Fv variants against the outer membrane lipoprotein Omp10

Target, Omp10 from Rhizobiaceae (residues unprefixed): MKIKTSILLLATAAALSACQSSPGPRPLPTIASAPTVDGTWSDPNGLISTFSAGKFDTRTTDGSNAILASGTYVTQPNGVVEISLFSNLKKTTSRVNCRLAGTSQLNCTADSGTQFSLARRG

Starting Fv (heavy chain H:, light chain L:, each numbered sequentially): VH: EVQLVESGAEVKKPGSSVKVSCKASGYSFSDYDMHWVRQAPGQGLEWMGGIIRMYDYIYYAQKFQGRVTITADESTSTAYMELSSLRSEDTAVYYCARVDYGFSDIMDVWGQGTTVTVSS VL: QSALTQPASVSGSLGQSVTISCTGTSSVDLGYTFVSWYQQHPGKAPNLMIYESTRASGVSNRFSGSKSGNTASLTISGLQAEDEADYYCSSTTDNGQLVFGGGTKLTVL

Predicted structure:
Amino acid sequence: MKIKTSILLLATAAALSACQSSPGPRPLPTIASAPTVDGTWSDPNGLISTFSAGKFDTRTTDGSNAILASGTYVTQPNGVVEISLFSNLKKTTSRVNCRLAGTSQLNCTADSGTQFSLARRG
Amino acid sequence: EVQLVESGAEVKKPGSSVKVSCKASGYSFSDYDMHWVRQAPGQGLEWMGGIIRMYDYIYYAQKFQGRVTITADESTSTAYMELSSLRSEDTAVYYCARVDYGFSDIMDVWGQGTTVTVSS
Amino acid sequence: QSALTQPASVSGSLGQSVTISCTGTSSVDLGYTFVSWYQQHPGKAPNLMIYESTRASGVSNRFSGSKSGNTASLTISGLQAEDEADYYCSSTTDNGQLVFGGGTKLTVL
């Protein structure tokens, strides 16, 4: 009795809030969509990173619209976003691991050990 | 101890160029961004541009695009800012500042400033 | 001209608290970017005080930073004579330009 009630009722109540835009680990049952890294993010230097469909890029906003980096990302079951980043000017690949802090901040650590944060724009 | 030591004061004529150096010590120079900020007498701080190490990209303020050149010499741990076609309104103190990428992506260490005076 | 708006001056008496505001303009929405605060004494280089709500190393806990919507605030409690300085906020515009506010002169009475 107690075991069945909370899951089924919450899943039904969350049907309208079960967003297709929140891909990630699927709890059983799904009650509400989890926030996702997908979208646009800015850094303290004003660069814009866009995450969509497992692909990302980082662009300038100074009018040159240069792509400084591109690559892929995967969200692990534990919520870590693992990024394989290719720097267009350096011609090197590096790893960056990020985690959402709430819905609007992304806290990242590069494989060099450098830590930085991104702020959601969209 | 992390330090940024800038080159000495300069007096320049209009139309000439100035190149300010910023020698870093006490940290791994190639691992941190470096920005240039100026301050005209009695005025506020104005960003000129910087080096973004993650991408080897040099970012310039729109106002200075075409007149400012920012470079770095890794072998001497020295950053340079060169401003060309000087005008009297370029009279200012010029600072270099390191960016710490820890949990604070901000200018945490500043040079002492280089006074550049542009006068006829 | 300035993409960030600060009051030109604020004042407070020894031991009191003051708050310095920093408001984004049409080119800066502080809700979508990061804010830092710098202190500058006359004749000296600026010193980093606050990044968002985190104090820089060695900065007294009398200094605190907060942000709500498009406005950031630097609060200095227990005012002391050495707090008399110019204070600047900094952030990034929508087109990638790092900017400073116009600065606020704090006078300790």
């Amino acid at each position: 009795m107690k075991i069945k009630t909370s899951i089924l009722l919450l899943a039904t109540a969350a049907a309208l809030s079960a967003c297709q835009s929140s891909p990630g680990p699927r709890p059983l049952p799904t009650i509400a969509s989890a926030p996702t890294v997908d979208g646009t993010w800015s850094d303290p230097n004003g660069l814009i990173s866009t995450f969509s469909a497992g692909k990302f890029d980082t662009r300038t906003t100074d009018g040159s619209n240069a792509i400084l980096a591109s690559g892929t990302y995967v969200t692990q079951p534990n919520g870590v976003v693992e990024i394989s980043l290719f720097s267009n000017l350096k011609k090197t690949t590096s790893r960056v691991n990020c985690r959402l802090a709430g819905t609007s901040q992304l806290n990242c650590t590069a494989d060099s050990g450098t830590q930085f944060s991104l702020a959601r724009r969209g | 101890e992390v330090q940024l030591v800038e080159s000495g004061a300069e007096v320049k004529k209009p139309g000439s160029s100035v190149k300010v150096s910023c020698k870093a010590s006490g940290y791994s120079f190639s691992d941190y961004d470096m920005h240039w900020v100026r301050q005209a007498p009695g005025q506020g701080l104005e960003w000129m541009g910087g080096i973004i190490r993650m991408y080897d990209y040099i970012y310039y303020a729109q106002k200075f695009q075409g007149r400012v050149t920012i470079t770095a010499d890794e072998s001497t741990s020295t950053a340079y800012m060169e401003l060309s076609s000087l005008r009297s309104e370029d009279t200012a103190v010029y600072y270099c500042a390191r960016v710490d990428y820890g949990f604070s992506d901000i200018m945490d260490v500043w040079g002492q400033g280089t006074t550049v005076t542009v006068s006829s | 001209q300035s993409a960030l708006t600060q009051p030109a001056s604020v004042s407070g008496s020894l031991g009191q608290s003051v708050t310095i505001s920093c408001t984004g303009t049409s080119s800066v929405d502080l809700g979508y970017t990061f804010v830092s605060w710098y202190q500058q004494h006359p004749g000296k280089a600026p010193n980093l005080m606050i990044y968002e709500s985190t104090r820089a190393s060695g900065v007294s806990n009398r200094f605190s930073g907060s942000k709500s919507g498009n406005t950031a605030s630097l609060t200095i409690s227990g005012l002391q004579a050495e707090d008399e300085a110019d204070y600047y906020c900094s952030s990034t515009t929508d087109n990638g330009q790092l900017v400073f506010g116009g600065g606020t002169k704090l006078t300790v009475l």

Every structure and binding outcome here came from computation, and nothing was measured.

1. H:D105->A replaced a CDR-H3 aspartate that only grazed Q115. With it introduced, the predicted affinity rose sharply, and this variant became the working design. The alanine merely brushed P44, and L:T92 lost its contact with G46, so new contacts hardly explained the gain. More likely, the aspartate had been costly, as a charge partly shielded from water without a partner often is.

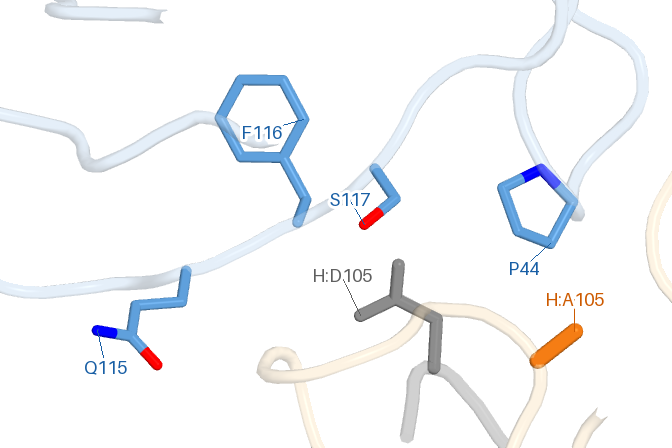
H:D105->A near target P44, Q115, F116 and S117, with the old side chain in gray, the new one in orange and target residues in blue. Throughout, dashed lines are the polar contacts of just the one model drawn; only those that persist from model to model count as bonds in the text.

2. H:S104->W changed the neighboring serine, which rested against P44. Taken on its own, the mutation appeared to strongly disfavor predicted binding, and it was dropped. The variant could not be placed reliably on the target. A bulky indole probably had no room where the serine had fitted against this target loop.

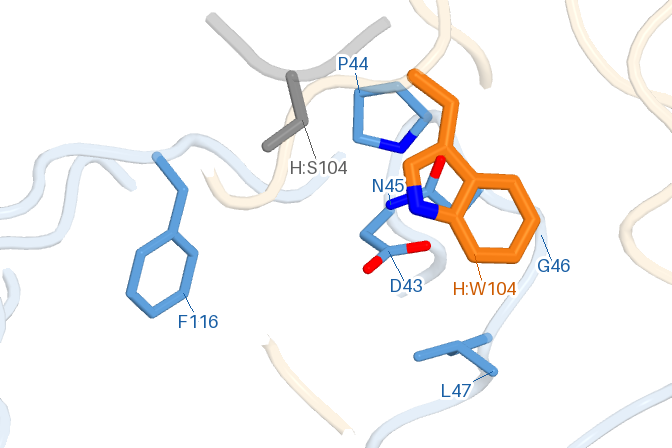
H:S104->W laid onto the earlier design's pose, with target D43 through L47 and F116.

3. H:Y55->A removed a CDR-H2 ring that lay against L47, T58, L68 and A69. The computed effect on binding was highly unfavorable, so the tyrosine stayed. No dependable model of the complex emerged, but a methyl group presumably could not cover the largely nonpolar patch that the ring had spanned.

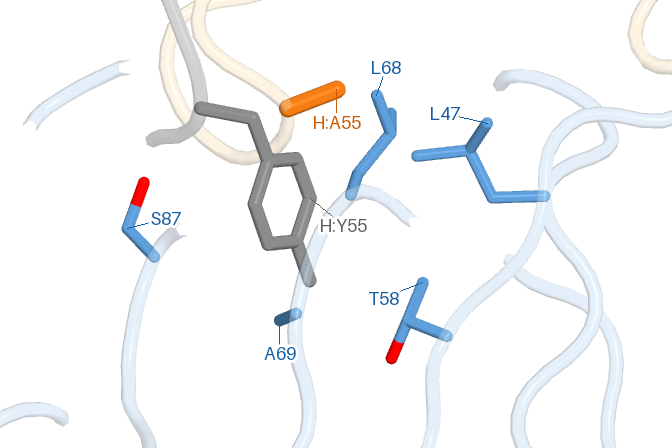
H:Y55->A laid onto the earlier design's pose, with target L47, T58, L68 and A69.

4. L:F34->M swapped out a CDR-L1 phenylalanine that contacted P44 and the strand residues S117, L118 and A119. With methionine introduced, modelled affinity fell steeply, and the working design was unchanged. The binding orientation became uncertain. Since methionine is also hydrophobic, the result suggested that this surface needed the flat, rigid shape of a ring.

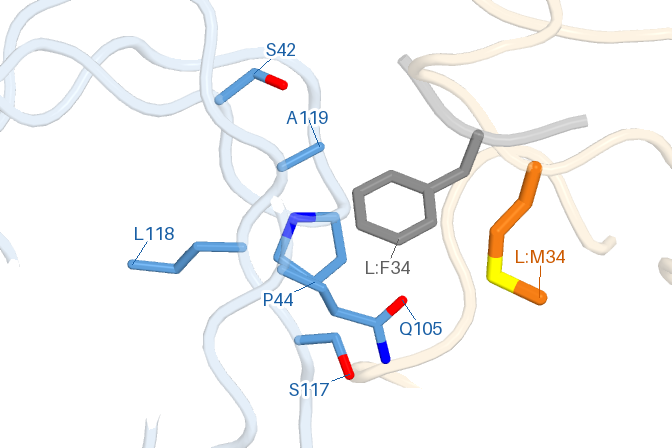
L:F34->M with target P44, S117, L118 and A119.

5. H:Y101->F took the hydroxyl off a CDR-H3 residue whose backbone hydrogen-bonded to that of F116. By itself, this appeared about neutral for predicted binding, and it was not carried forward. The phenylalanine settled against G113 and T114. The hydroxyl thus seemed dispensable in this background, with the new packing perhaps standing in for the earlier backbone contact.

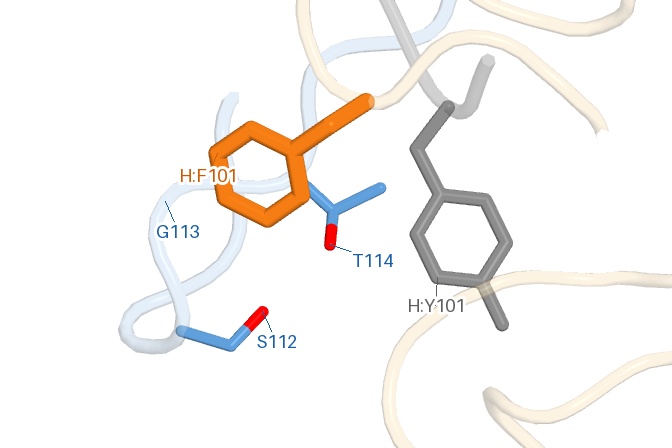
H:Y101->F with the old binder laid onto the new pose, beside target S112, G113 and T114.

6. H:M54->E and H:Y59->S came together in CDR-H2. The methionine had touched F116, while the tyrosine had hydrogen-bonded to T61 and leaned on D62. Their predicted effect on binding was unfavorable, and neither was kept. H:E54 made a backbone hydrogen bond to K90, H:S59 found no lasting partner, H:I52 left L47, and H:Y57 lost its bond to S64. Either a charge beside a hydrophobic patch or the missing ring could have been responsible.

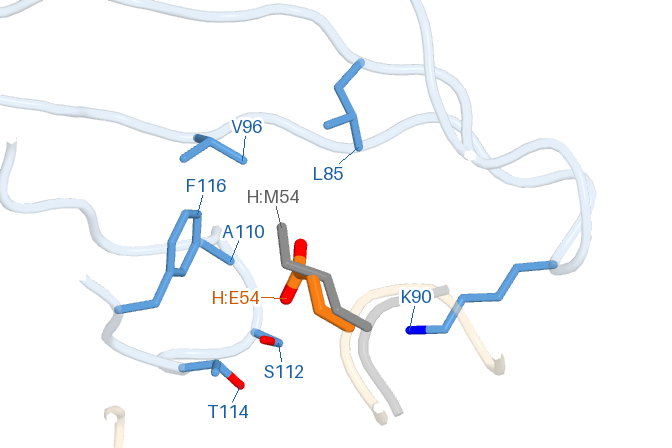
H:M54->E with target L85, K90, V96, A110 and F116.

7. H:M54->F altered only that methionine, again starting from its contact with F116. With phenylalanine in place, predicted affinity rose, and the mutation joined the working design. The ring sat against L85, although H:Y59 gave up a hydrogen bond to T61. A larger, stiffer hydrophobic group plausibly filled this nonpolar part of the target's strands better.

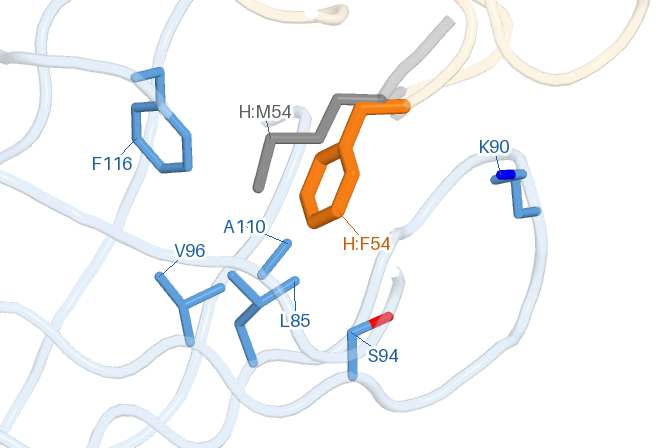
H:M54->F with target L85, V96, A110 and F116.

8. H:A105->G deleted a methyl group that by then rested on P44. In isolation, it looked roughly neutral for computed binding, so alanine remained. Glycine only skimmed P44, and H:F103 lost contact with F116. That supported the idea that the gain in variant 1 came mostly from removing aspartate, with little owed to the alanine's packing.

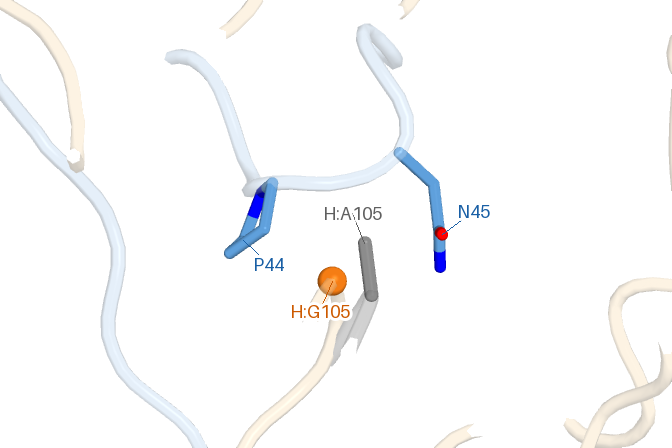
H:A105->G beside target P44 and N45.

9. H:A105->D was paired with L:Y32->G. The alanine had contacted P44, and the CDR-L1 tyrosine had lain against R121 while making a backbone hydrogen bond to S42. The modelled effect on binding was unfavorable, and the pair was discarded. L:G32 kept the S42 bond but lost R121, and H:D105 had no stable contact. H:F103 left F116, while H:F54 reached A110 and H:Y59 regained a bond to T61. The returning aspartate was a likely culprit given variant 1, so the value of the tyrosine ring remained unresolved.

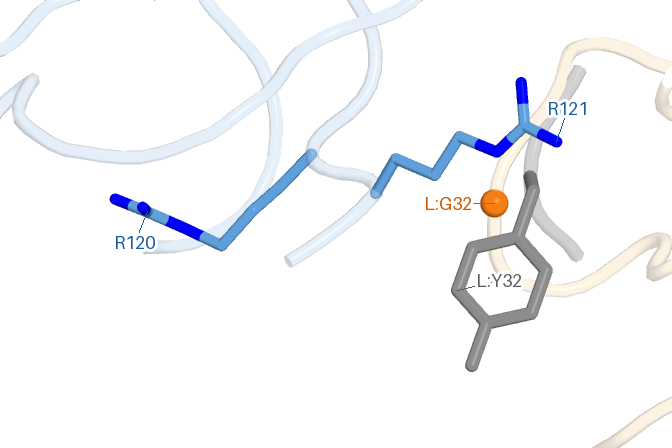
L:Y32->G beside target R120 and R121.

10. H:I52->N and H:Y59->W replaced an isoleucine touching N45 and a tyrosine that contacted L47, T60 and D62 and hydrogen-bonded to the T61 backbone. With both introduced, expected affinity fell sharply, and the working design stood. H:N52 scarcely reached N45, and H:W59 lay against N45 instead of the tyrosine's partners. H:Y57 traded S64 and L89 for L47, while CDR-H3 gained contacts with T114 and Q115 and lost the one between H:F103 and F116. The pair seemed to have unseated CDR-H2 from the loop around T61, though neither mutation could be blamed alone.

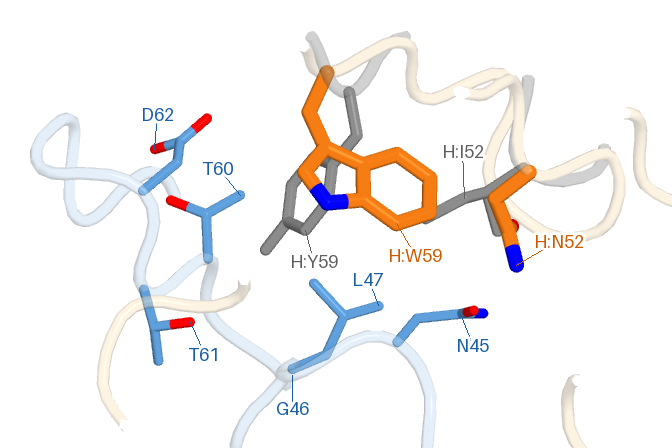
H:I52->N and H:Y59->W with target N45, L47, T60, T61 and D62.

11. H:D56->R reversed the charge of a CDR-H2 residue lying against K90. Taken alone, it appeared to disfavor predicted binding and was left out. The arginine still touched K90, so the contacts did not account for the decline. Electrostatics offered a likely reason, since an aspartate can attract a nearby lysine even without a salt bridge, whereas an arginine repels it.

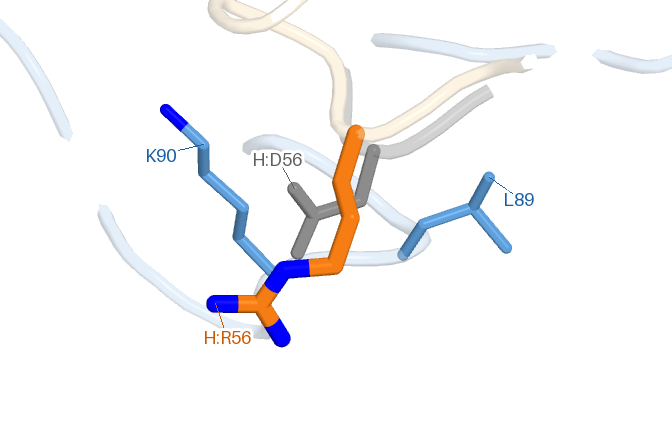
H:D56->R beside target L89 and K90.

12. H:I106->S in CDR-H3 and L:L98->R in CDR-L3 changed residues that had no consistent contact with the target. The predicted effect on binding was favorable, and both entered the working design. L:R98 hydrogen-bonded to N45, while H:S106 stayed out of contact. H:F54 added A110, T114 and F116 to its partners as H:F103 let go of F116. Arginine's long reach to a polar loop residue may have helped, as may repacking allowed by the smaller serine, but neither mutation was tested separately.

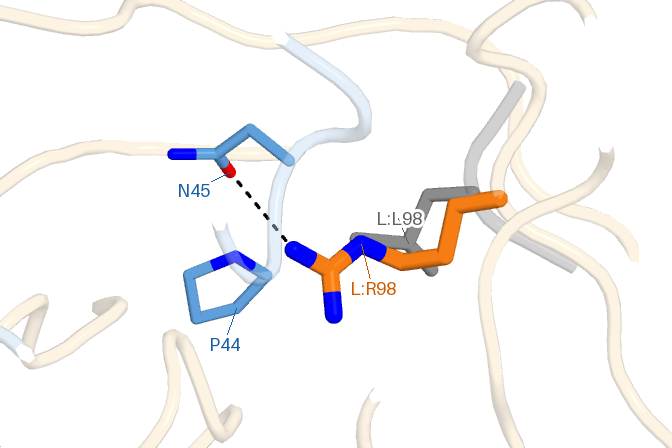
L:L98->R beside target P44 and N45.

13. H:I52->H replaced the isoleucine resting on N45. With histidine introduced, computed affinity fell a long way, and isoleucine was retained. The histidine hydrogen-bonded to D43 and touched L47, but H:F54 came off F116 and the salt bridge between L:D94 and R121 disappeared. Accommodating the polar ring probably shifted the binder enough to cost more than the new bond supplied.

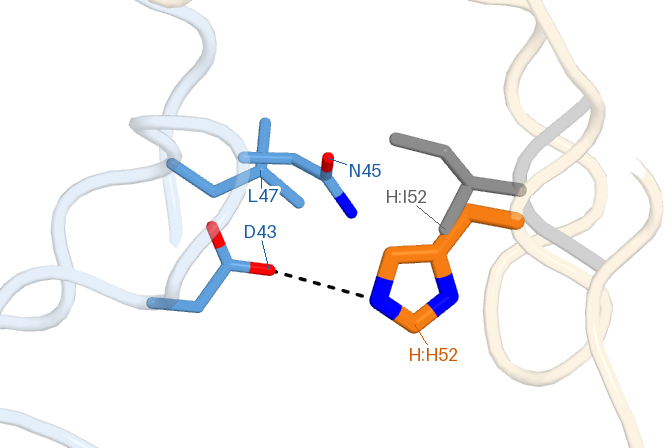
H:I52->H with target D43, N45 and L47.

14. H:G102->E added a side chain to a CDR-H3 glycine whose backbone hydrogen-bonded to that of Q115. On its own, it appeared to weaken predicted binding, and it was not adopted. The glutamate only brushed Q115, the backbone bond was gone, and H:F54 lost T114 and F116. Glycine's small size or conformational freedom had probably let the loop pair with the target strand.

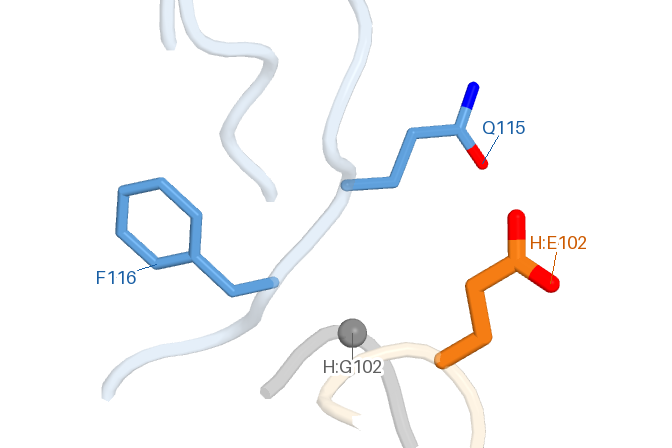
H:G102->E beside target Q115 and F116.

The best design overall was variant 12, which carried H:M54->F, H:D105->A, H:I106->S and L:L98->R and was predicted to bind far better than the start, with a confidently modelled interface.

Final sequence: VH: EVQLVESGAEVKKPGSSVKVSCKASGYSFSDYDMHWVRQAPGQGLEWMGGIIRFYDYIYYAQKFQGRVTITADESTSTAYMELSSLRSEDTAVYYCARVDYGFSASMDVWGQGTTVTVSS VL: QSALTQPASVSGSLGQSVTISCTGTSSVDLGYTFVSWYQQHPGKAPNLMIYESTRASGVSNRFSGSKSGNTASLTISGLQAEDEADYYCSSTTDNGQRVFGGGTKLTVL

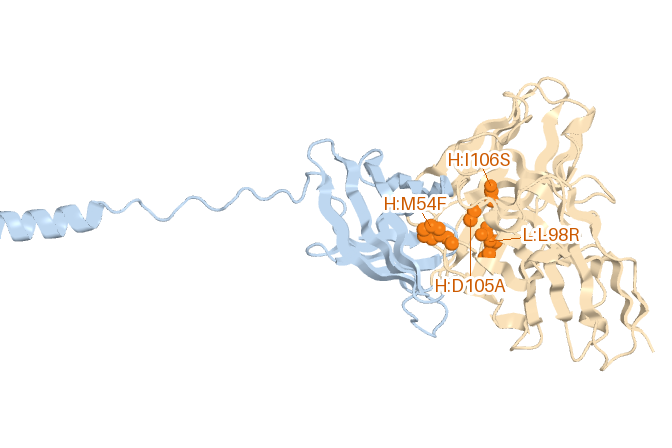
The whole final complex, with the target in pale blue, the binder in pale orange and side chains differing from the start as orange spheres.

Altogether, the predictions favored aromatic rings on Omp10's nonpolar patches: H:Y55 over L47, T58, L68 and A69; L:F34 over P44 and S117 through A119; and H:F54 against L85, A110 and F116. Either tyrosine or phenylalanine served at H:101. Nearby in CDR-H3 they favored small, uncharged residues, namely glycine at H:102 for backbone pairing with Q115, serine at H:104, and alanine or glycine at H:105. They also preferred isoleucine at H:52 beside N45 and aspartate at H:56 beside K90. Support for H:Y59, and for L:R98 with H:S106, came only from paired mutations. The models argued against acids at H:102 or H:105, bulk at H:104, a positive charge facing K90, polar replacements at H:52, and loss of the ring at H:55 or L:34.